Nanobody against a prophage protein: reading an interface one mutation at a time

The target is a prophage protein from Lactobacillaceae, and the sequence shown may be only one domain of it. The binder is a nanobody, a single antibody domain that meets its target through three variable loops (CDR1, CDR2 and CDR3) and, here, some framework. Both chains are numbered sequentially from their first residue. The complexes and binding effects described here are computed estimates, and only experiments could confirm them.

Target sequence: MKYRKTELVDAEQFDGSDEMAKKYKMLELLPFAGNWSINTFQGEVYVHVGDWIATSVDGEHWPIADDVFKRTYEPVEEK

Starting binder sequence: QVQLVESGGGVVQPGRSLRLSCAASGSLLNFDSIGWYRQAPGKQRELVASIDVASGTPNYADSVKGRFTISRDNSKNTMYLQMNSLKPEDTAVYYCYALKIIGETLGNLLLNFYWGQGTQVTVSS

Backbone model:
């Protein structure tokens, strides 16, 4: 049996800017220049520029790779 | 589990040098990345220097390039931060860290950070 998740998420593509890193309280990682980590409910998770940062209704954040995001999420039209 | 203990912090005048040490309770070769972050009052913790364990390649934040040198002695499970030409803006608590990739969640790498307790560096006249 297959199931579809019913909960919507907000998502913002990570642009690597200091502003966006500050917004999500991210740590810059070396030697992976241009790479960051973000705290999630499962622990610290590696983020690349171009990954999507999803935000749940509970305010939790997690990263999703761009190719995975485009295969598994679609924009919703809300009125 | 690894324990990290920093030492070598203190109060120095601008232009002087300090050498920080970080002793680990186990082999530093077991990690993916090791190095130093710092945190000034009211600011977020920021990366200072790191070593990629596999390659041995050091990396530096732009604000410290040419002044700070990270190194390690794997036989002593100790890493070092040589801080030359210190400036007032280098004033912070310095934390050594070790980082291990421990798995994957939702297609992204899951990381485990180990932190030292911090050592205060104060640069003032």
């Amino acid at each position: 049996m297959k199931y579809r998740k019913t909960e919507l998420v907000d998502a913002e593509q990570f642009d690597g800017s200091d502003e966006m890193a500050k917004k999500y309280k991210m740590l810059e990682l070396l030697p992976f220049a241009g790479n960051w980590s973000i705290n999630t409910f499962q622990g610290e998770v590696y983020v690349h520029v171009g990954d999507w940062i999803a935000t749940s209704v509970d305010g939790e954040h997690w990263p999703i790779a761009d190719d995975v995001f485009k295969r598994t999420y679609e924009p919703v039209e809300e009125k | 589990q690894v324990q990290l203990v920093e030492s070598g912090g203190g109060v120095v005048q601008p232009g002087r040098s300090l050498r920080l040490s970080c002793a680990a309770s186990g082999s530093l070769l077991n990690f993916d990345s090791i190095g130093w972050y710092r945190q000034a009052p009211g600011k977020q913790r920021e990366l200072v220097a790191s070593i990629d364990v596999a390659s041995g390649t050091p990396n530096y934040a732009d604000s410290v390039k040419g002044r700070f040198t990270i190194s390690r002695d794997n036989s002593k499970n100790t890493m070092y931060l040589q801080m030359n030409s210190l400036k007032p803006e280098d004033t912070a608590v310095y934390y050594c860290y070790a980082l291990k990739i421990i798995g994957e969640t939702l297609g992204n790498l899951l990381l485990n950070f180990y932190w030292g307790q911090g050592t205060q560096v104060t640069v003032s006249s």

The site on the target has two characters. One is a greasy loop, Leu27 to Phe32, with Lys22 on a helix nearby. The other is a set of strands and loops offering Gln42, Gly43, Glu44, Val45, Tyr46 and Asp51, with Pro63, Ile64 and Ala65 alongside. In the starting binder, framework residues Tyr37, Leu47 and Trp115 lie against the greasy loop, and Gln44 sits against target Lys22. CDR3 covers the strands: binder Leu109 and Leu111 pair backbone to backbone with target Tyr46 and Glu44. This starting binder is the first reference.

The first mutation is at CDR3 position 113. Under Phe113Arg, predicted affinity for the target goes up, and the mutant becomes the reference. Phe113 rests on target Leu27, Leu29 and Glu44; Arg113 gives up both leucines and forms a salt bridge with Glu44. The likely reason is charge: a positive side chain now faces a negative one. Binder Asn108 loses its hydrogen bonds to Tyr46 and Asp51 in this model.

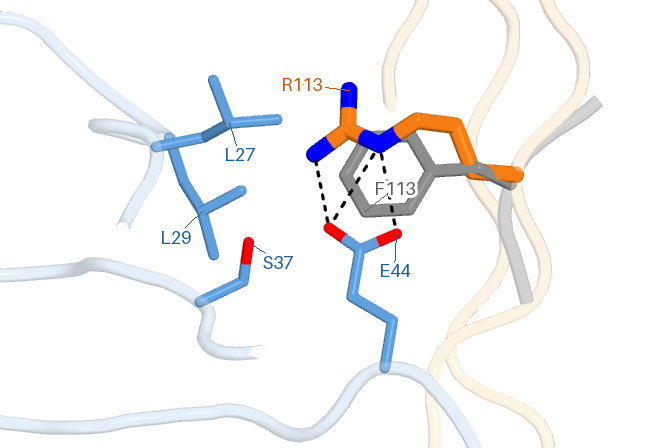
Phe113Arg, with the old side chain in gray, the new one in orange and target residues Leu27, Leu29, Ser37 and Glu44 in blue. Throughout, dashed lines are the polar contacts of just the one model drawn; some don't hold up in repeat predictions, and the text doesn't count them.

Next comes CDR3 position 108. Introduced into the binder, Asn108His gives a predicted affinity that is improved, and it too is carried forward. In the reference, Asn108 only lies against target Val45. His108 hydrogen-bonds to Asp51 and rests on Pro63, Ile64 and Ala65. Histidine is larger and still polar, which probably lets it serve both kinds of neighbor.

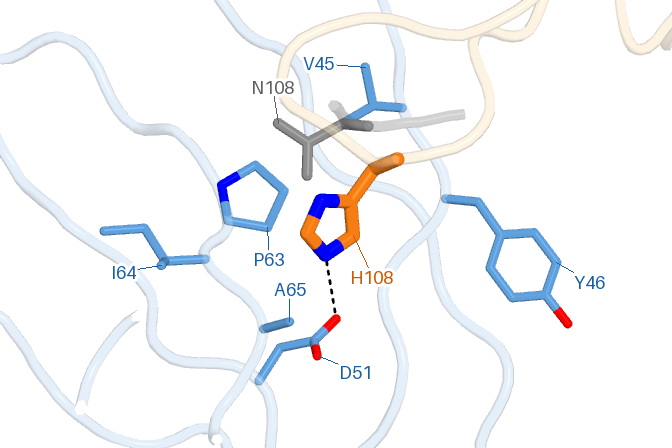
Asn108His beside target residues Val45, Tyr46, Asp51, Pro63, Ile64 and Ala65.

Position 107, also in CDR3, is a glycine without a lasting target contact. If you make Gly107Trp in this binder, predicted binding to the target goes down, so the reference stays. Trp107 reaches Val68, but binder Leu110 loses its contact with Gly43. A plausible reading is that so large a side chain disturbs the loop around it.

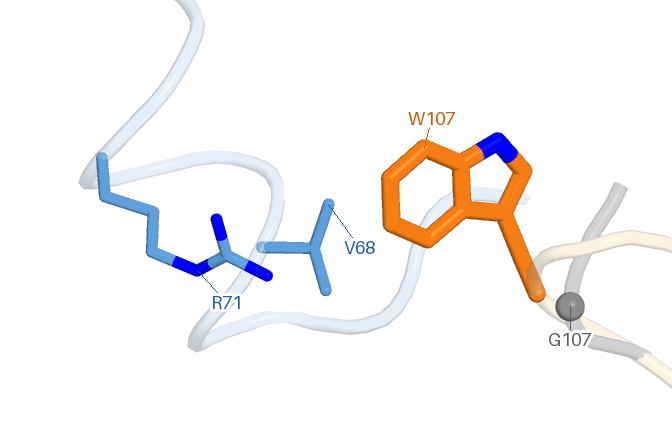
Gly107Trp beside target residues Val68 and Arg71.

The next mutant combines CDR1 and CDR3 changes. For the Ser33Gln + Gly107Trp + Leu110Arg variant, the predicted strength of binding shrinks, and the reference is kept. Gln33 gains contact with Leu30, Trp107 hydrogen-bonds to His48 and Asp51, and Arg110 trades Gly43 for Val45. Binder Leu109 no longer rests on Tyr46. The added contacts do not explain the loss, and the three mutations cannot be separated here.

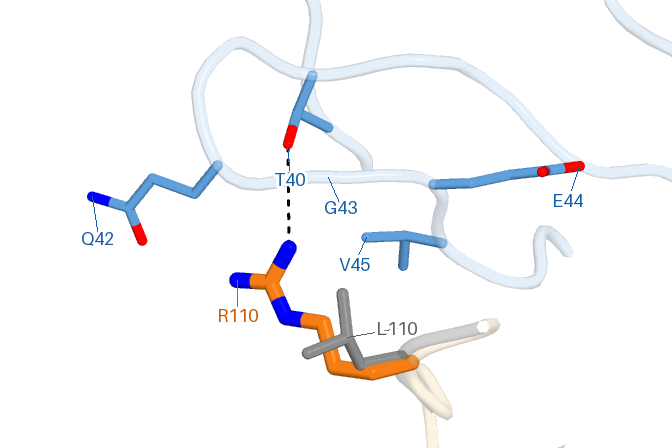
Leu110Arg, from the triple mutant, beside target residues Thr40, Gln42, Gly43, Glu44 and Val45.

Back at position 108, introduce His108Leu and what you get is a predicted decline in binding; the reference is unchanged. Leu108 touches Val45 and Pro63 but loses the hydrogen bond to Asp51 and the contacts with Ile64 and Ala65. Leucine is nonpolar, so it probably leaves Asp51 without a partner.

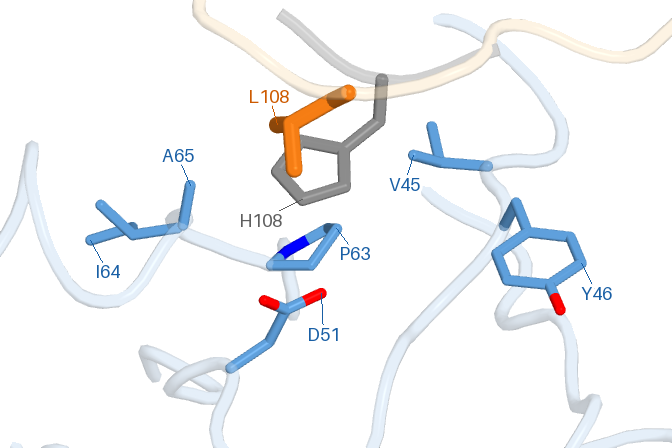
His108Leu beside target residues Val45, Tyr46, Asp51, Pro63, Ile64 and Ala65.

Now position 111 in CDR3, where the leucine pairs through its backbone with Glu44 and rests against it. Under Leu111Tyr, predicted affinity for the target goes down sharply, and the mutant is set aside. The model does not place Tyr111 with any confidence, so there are no new contacts to read. The bulkier, more polar ring may simply suit this spot poorly.

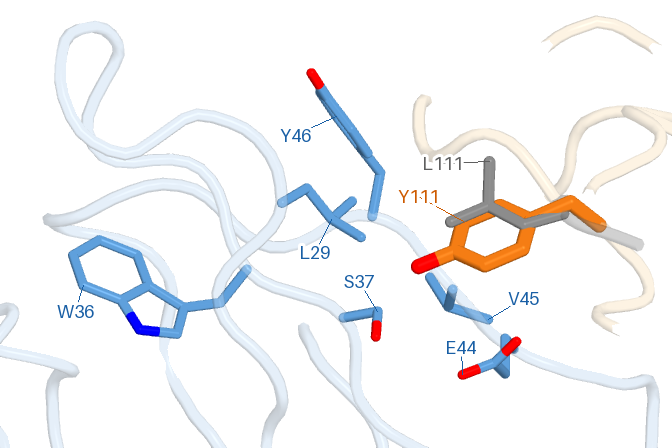
Leu111Tyr beside target residues Leu29, Trp36, Ser37, Glu44, Val45 and Tyr46.

Three CDR3 mutations come together next. Introduced into the binder, Leu99Gly + Leu106Phe + Leu110Val gives a predicted affinity that is badly compromised, and the reference stands. Before, Leu99 just grazes Leu29, Leu106 lies against Trp62 and Leu110 against Gly43. None of the replacements is placed confidently, so the contacts cannot say which mutation does the damage.

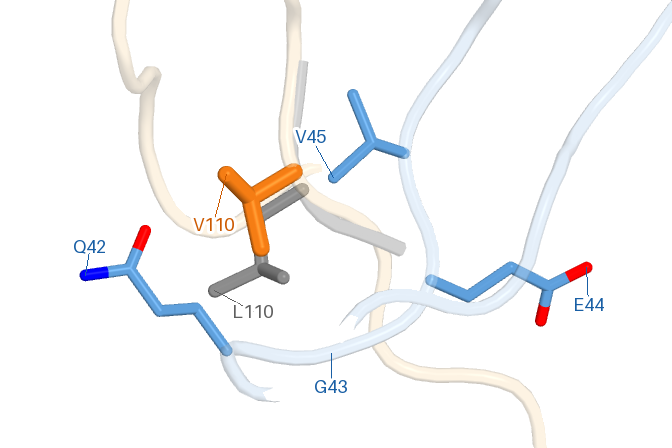
Leu110Val, from the triple mutant, beside target residues Gln42, Gly43, Glu44 and Val45.

Position 111 returns with a different ring. If you make Leu111Phe in this binder, predicted binding to the target goes down, and Leu111 stays. Phe111 keeps the backbone pairing with Glu44 and adds contacts with Leu29, Ser37, Val45 and Tyr46. On contacts alone this mutant looks richer, so they do not explain the drop; the cost of fitting a larger side chain is one possibility.

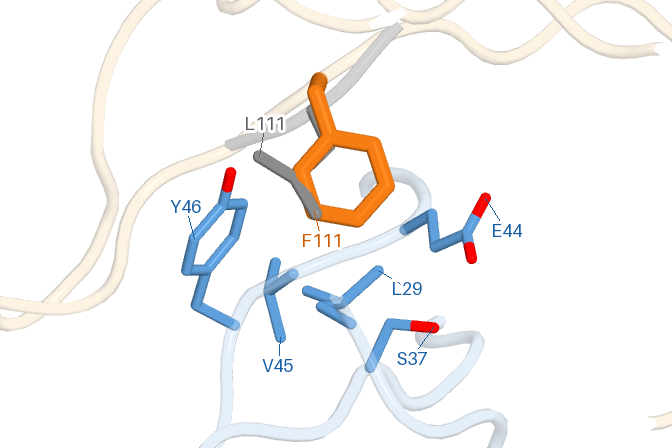
Leu111Phe beside target residues Leu29, Ser37, Glu44, Val45 and Tyr46.

Position 108 is tried with an acid. For the His108Asp variant, the predicted strength of binding shrinks, and His108 remains in the reference. Asp108 holds no lasting contact with the target: the hydrogen bond to Asp51 and the packing on Pro63, Ile64 and Ala65 all go. Two negative side chains would be expected to repel each other.

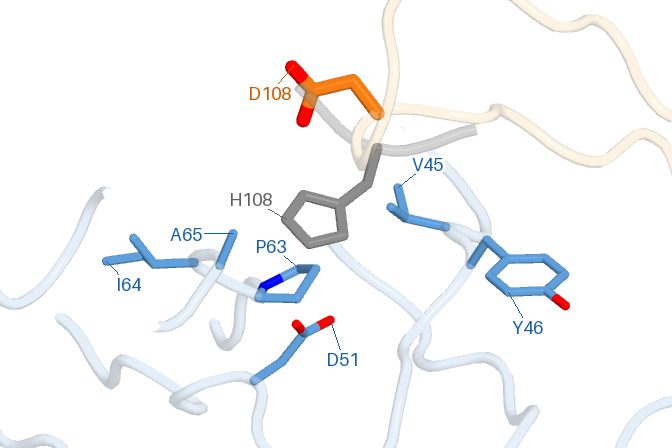
His108Asp beside target residues Val45, Tyr46, Asp51, Pro63, Ile64 and Ala65.

Another CDR3 triple follows. Introduce Leu99Ile + Leu109Ala + Arg113Leu and what you get is a large predicted decline in binding, so nothing is carried forward. Ile99 gains contact with Leu29, and Ala109 keeps both its backbone pairing and its contact with Tyr46. Leu113 still touches Glu44 but has no charge for a salt bridge. That loss may contribute, though the mutations are not isolated.

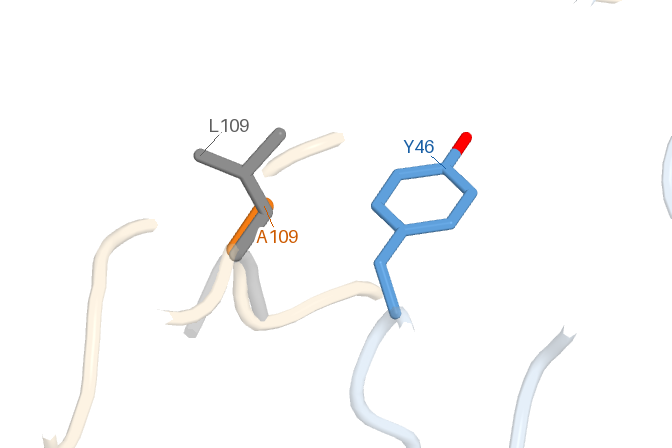
Leu109Ala, from the triple mutant, beside target residue Tyr46.

Position 109 is then changed alone. Under Leu109Phe, predicted affinity for the target holds steady, and the reference is kept. Phe109 pairs with the backbone of Tyr46 and rests on it, just as Leu109 does. Since the backbone supplies part of this contact, the side chain probably has some freedom.

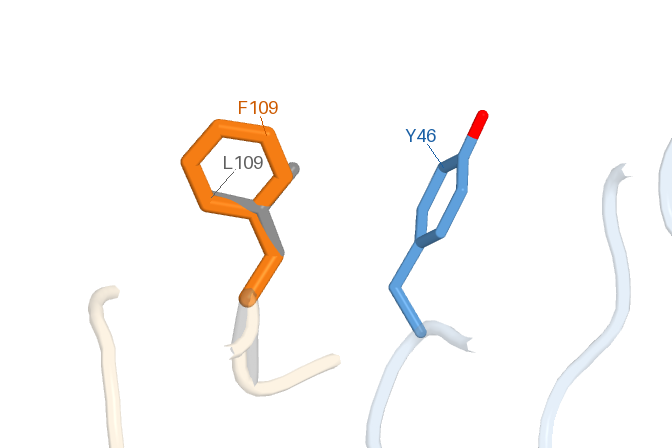
Leu109Phe beside target residue Tyr46.

The next mutant restores the original residue at position 113. Introduced into the binder, Arg113Phe gives a predicted affinity that is compromised, and Arg113 stays. Phe113 recovers Leu27 and Leu29 and still touches Glu44, but the salt bridge disappears. Greasy contact seems not to make up for the lost charge pairing.

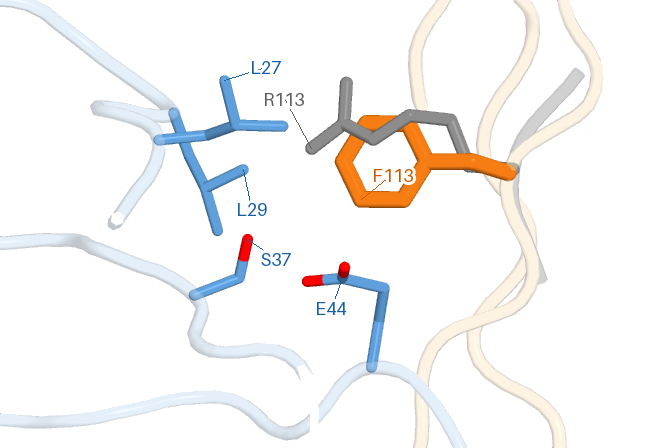
Arg113Phe beside target residues Leu27, Leu29, Ser37 and Glu44.

Attention moves to CDR1 and CDR2. If you make Ser33Gln + Ser50Gly + Ala54Ser in this binder, predicted binding to the target goes up, and all three mutations enter the reference. Gln33 rests on Leu30 and hydrogen-bonds to its backbone. Gly50 only grazes Leu30, as Ser50 did, and position 54 has no lasting contact before or after. Binder Leu47 and Asn59 now reach Phe32. The polar reach of Gln33 may help, but the gain belongs to the set.

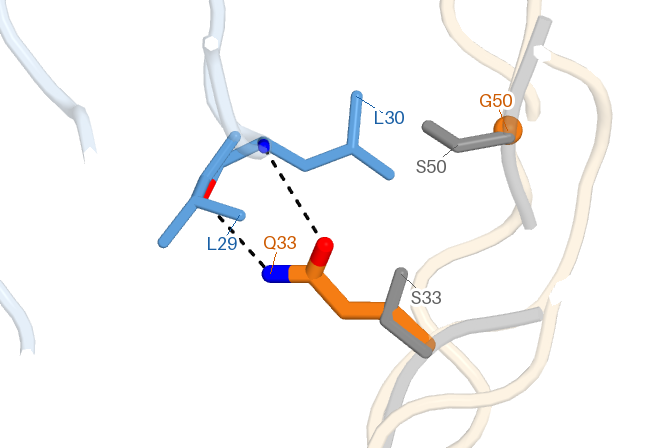
Ser33Gln and Ser50Gly beside target residues Leu29 and Leu30.

The new reference is tested with a CDR2 and CDR3 triple. For the Gly50Ser + Leu110Phe + Arg113Phe variant, the predicted strength of binding shrinks greatly, and the reference holds. Phe110 moves from Gly43 to Gln42 and Val45, Phe113 regains the leucines without the salt bridge, and Gln33 loses its hydrogen bond to Leu30. Loss of charge at 113 is a likely part of the story, but the shares cannot be divided.

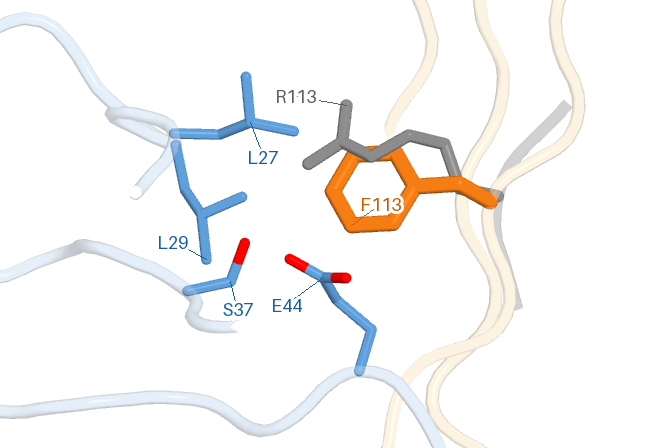
Arg113Phe, from the triple mutant, beside target residues Leu27, Leu29, Ser37 and Glu44.

Next, introduce His108Arg + Leu109Pro + Leu111Lys and what you get is a predicted decline in binding, leaving the reference as it was. Arg108 makes a salt bridge with Asp51, and Lys111 keeps its backbone pairing with Glu44. Pro109, however, loses the pairing with Tyr46 and merely brushes the strand. That is a plausible weakness, since proline's ring restricts the backbone, but the three effects remain entangled.

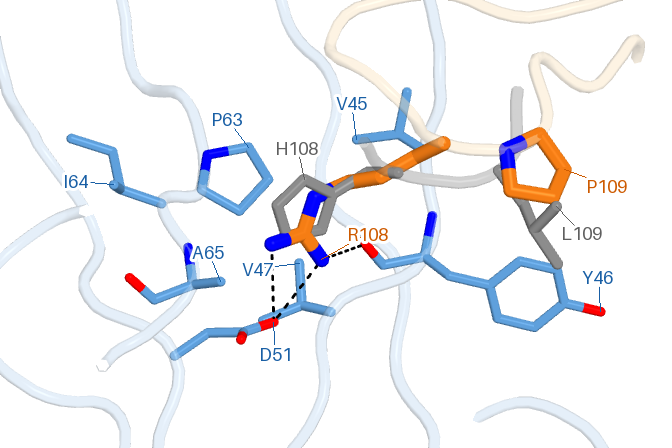
His108Arg and Leu109Pro beside target residues Val45, Tyr46, Val47, Asp51, Pro63, Ile64 and Ala65.

Larger rings come next in CDR2 and CDR3. Under Gly50Tyr + Tyr97Phe + Leu110Tyr, predicted affinity for the target goes down by a large margin, and the mutant is dropped. Tyr50 gains Leu30, but Gln33 loses both its contacts there. Tyr110 swaps Gly43 for Val45. Tyr50's bulk may crowd Gln33, though no single mutation can be blamed.

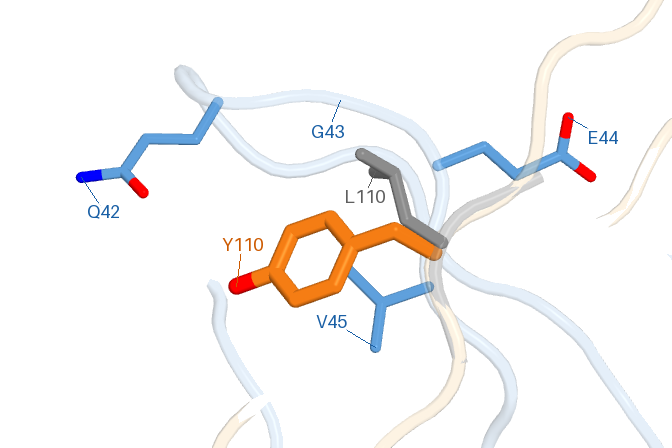
Leu110Tyr, from the triple mutant, beside target residues Gln42, Gly43, Glu44 and Val45.

Position 33 is now reversed by itself. Introduced into the binder, Gln33Ser gives a predicted affinity that is conserved, and the reference is unchanged. Ser33 hardly meets Leu30 and loses the hydrogen bond to its backbone, while binder Gln44 gains one to the backbone of Lys22. The new bond may compensate. Either way, Gln33 alone does not appear to account for the earlier gain.

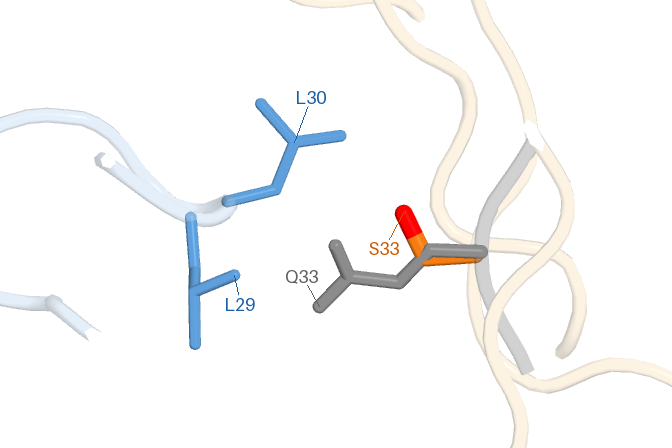
Gln33Ser beside target residues Leu29 and Leu30.

Position 110, so far altered only in company, is changed alone. If you make Leu110Arg in this binder, predicted binding to the target stays put, and the reference remains. Arg110 leaves Gly43 and only skims Gln42, Glu44 and Val45. Binder Thr105 loses its hydrogen bond to Gln42, while Gln44 gains one to the backbone of Lys22. Small losses and gains may roughly cancel.

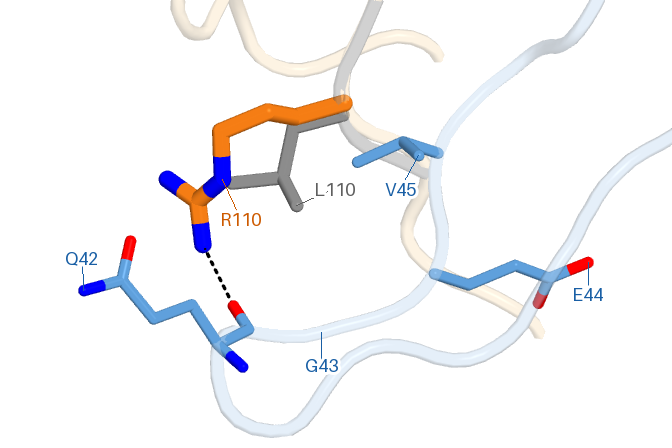
Leu110Arg beside target residues Gln42, Gly43, Glu44 and Val45.

The overall best design is therefore the last reference, the starting binder with Ser33Gln, Ser50Gly, Ala54Ser, Asn108His and Phe113Arg. It is predicted to bind far better than the start, and its modelled interface carries moderate confidence.

Best binder sequence: QVQLVESGGGVVQPGRSLRLSCAASGSLLNFDQIGWYRQAPGKQRELVAGIDVSSGTPNYADSVKGRFTISRDNSKNTMYLQMNSLKPEDTAVYYCYALKIIGETLGHLLLNRYWGQGTQVTVSS

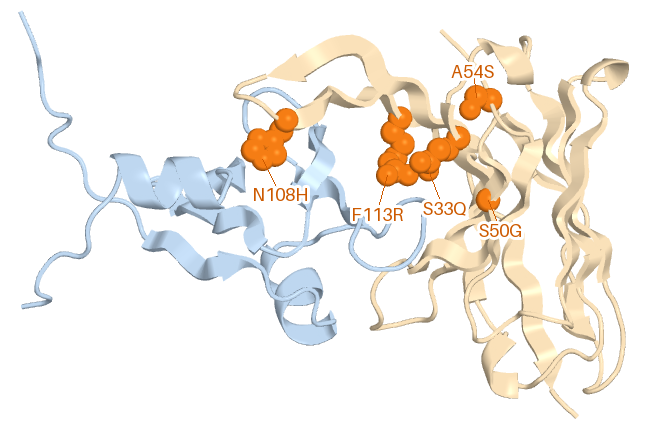
The whole final complex, with the target in pale blue, the binder in pale orange and the side chains that differ from the start as orange spheres.

What does this target want from a binder? The predictions favor a positive side chain at 113, facing Glu44: arginine is predicted to beat phenylalanine in both directions, and leucine appears only in a much weaker triple. At 108 they favor histidine, which joins a polar contact to Asp51 with packing on Val45, Pro63 and Ile64. Leucine and aspartate are each predicted to be worse there, as was the original asparagine; arginine, tried only in company, remains unsettled.

At 111, the predictions favor keeping leucine: both aromatic rings are predicted to weaken binding, tyrosine severely, and lysine appears only in a weaker triple. At 109, phenylalanine is predicted to serve as well as leucine, so aim to preserve the backbone pairing with Tyr46 and be wary of proline. Position 110 appears to tolerate arginine; valine, phenylalanine and tyrosine occur only in poor combinations, so their own effects are unknown. Glycine at 107 looks preferable to tryptophan, which is predicted to be weaker alone and appears in a weaker triple.

Toward the greasy loop, Tyr37, Leu47, Asn59 and Trp115 supply steady modelled contacts, but none was mutated, so their importance is untested. Glycine at 50 arrived with a favorable set, and serine or tyrosine there came only with large predicted losses, always alongside other changes. Glutamine at 33 looks optional. The broad lesson the predictions favor is to match the charge of Glu44 and the polarity of Asp51, protect the backbone pairing, and not assume that more contacts bring a better predicted affinity.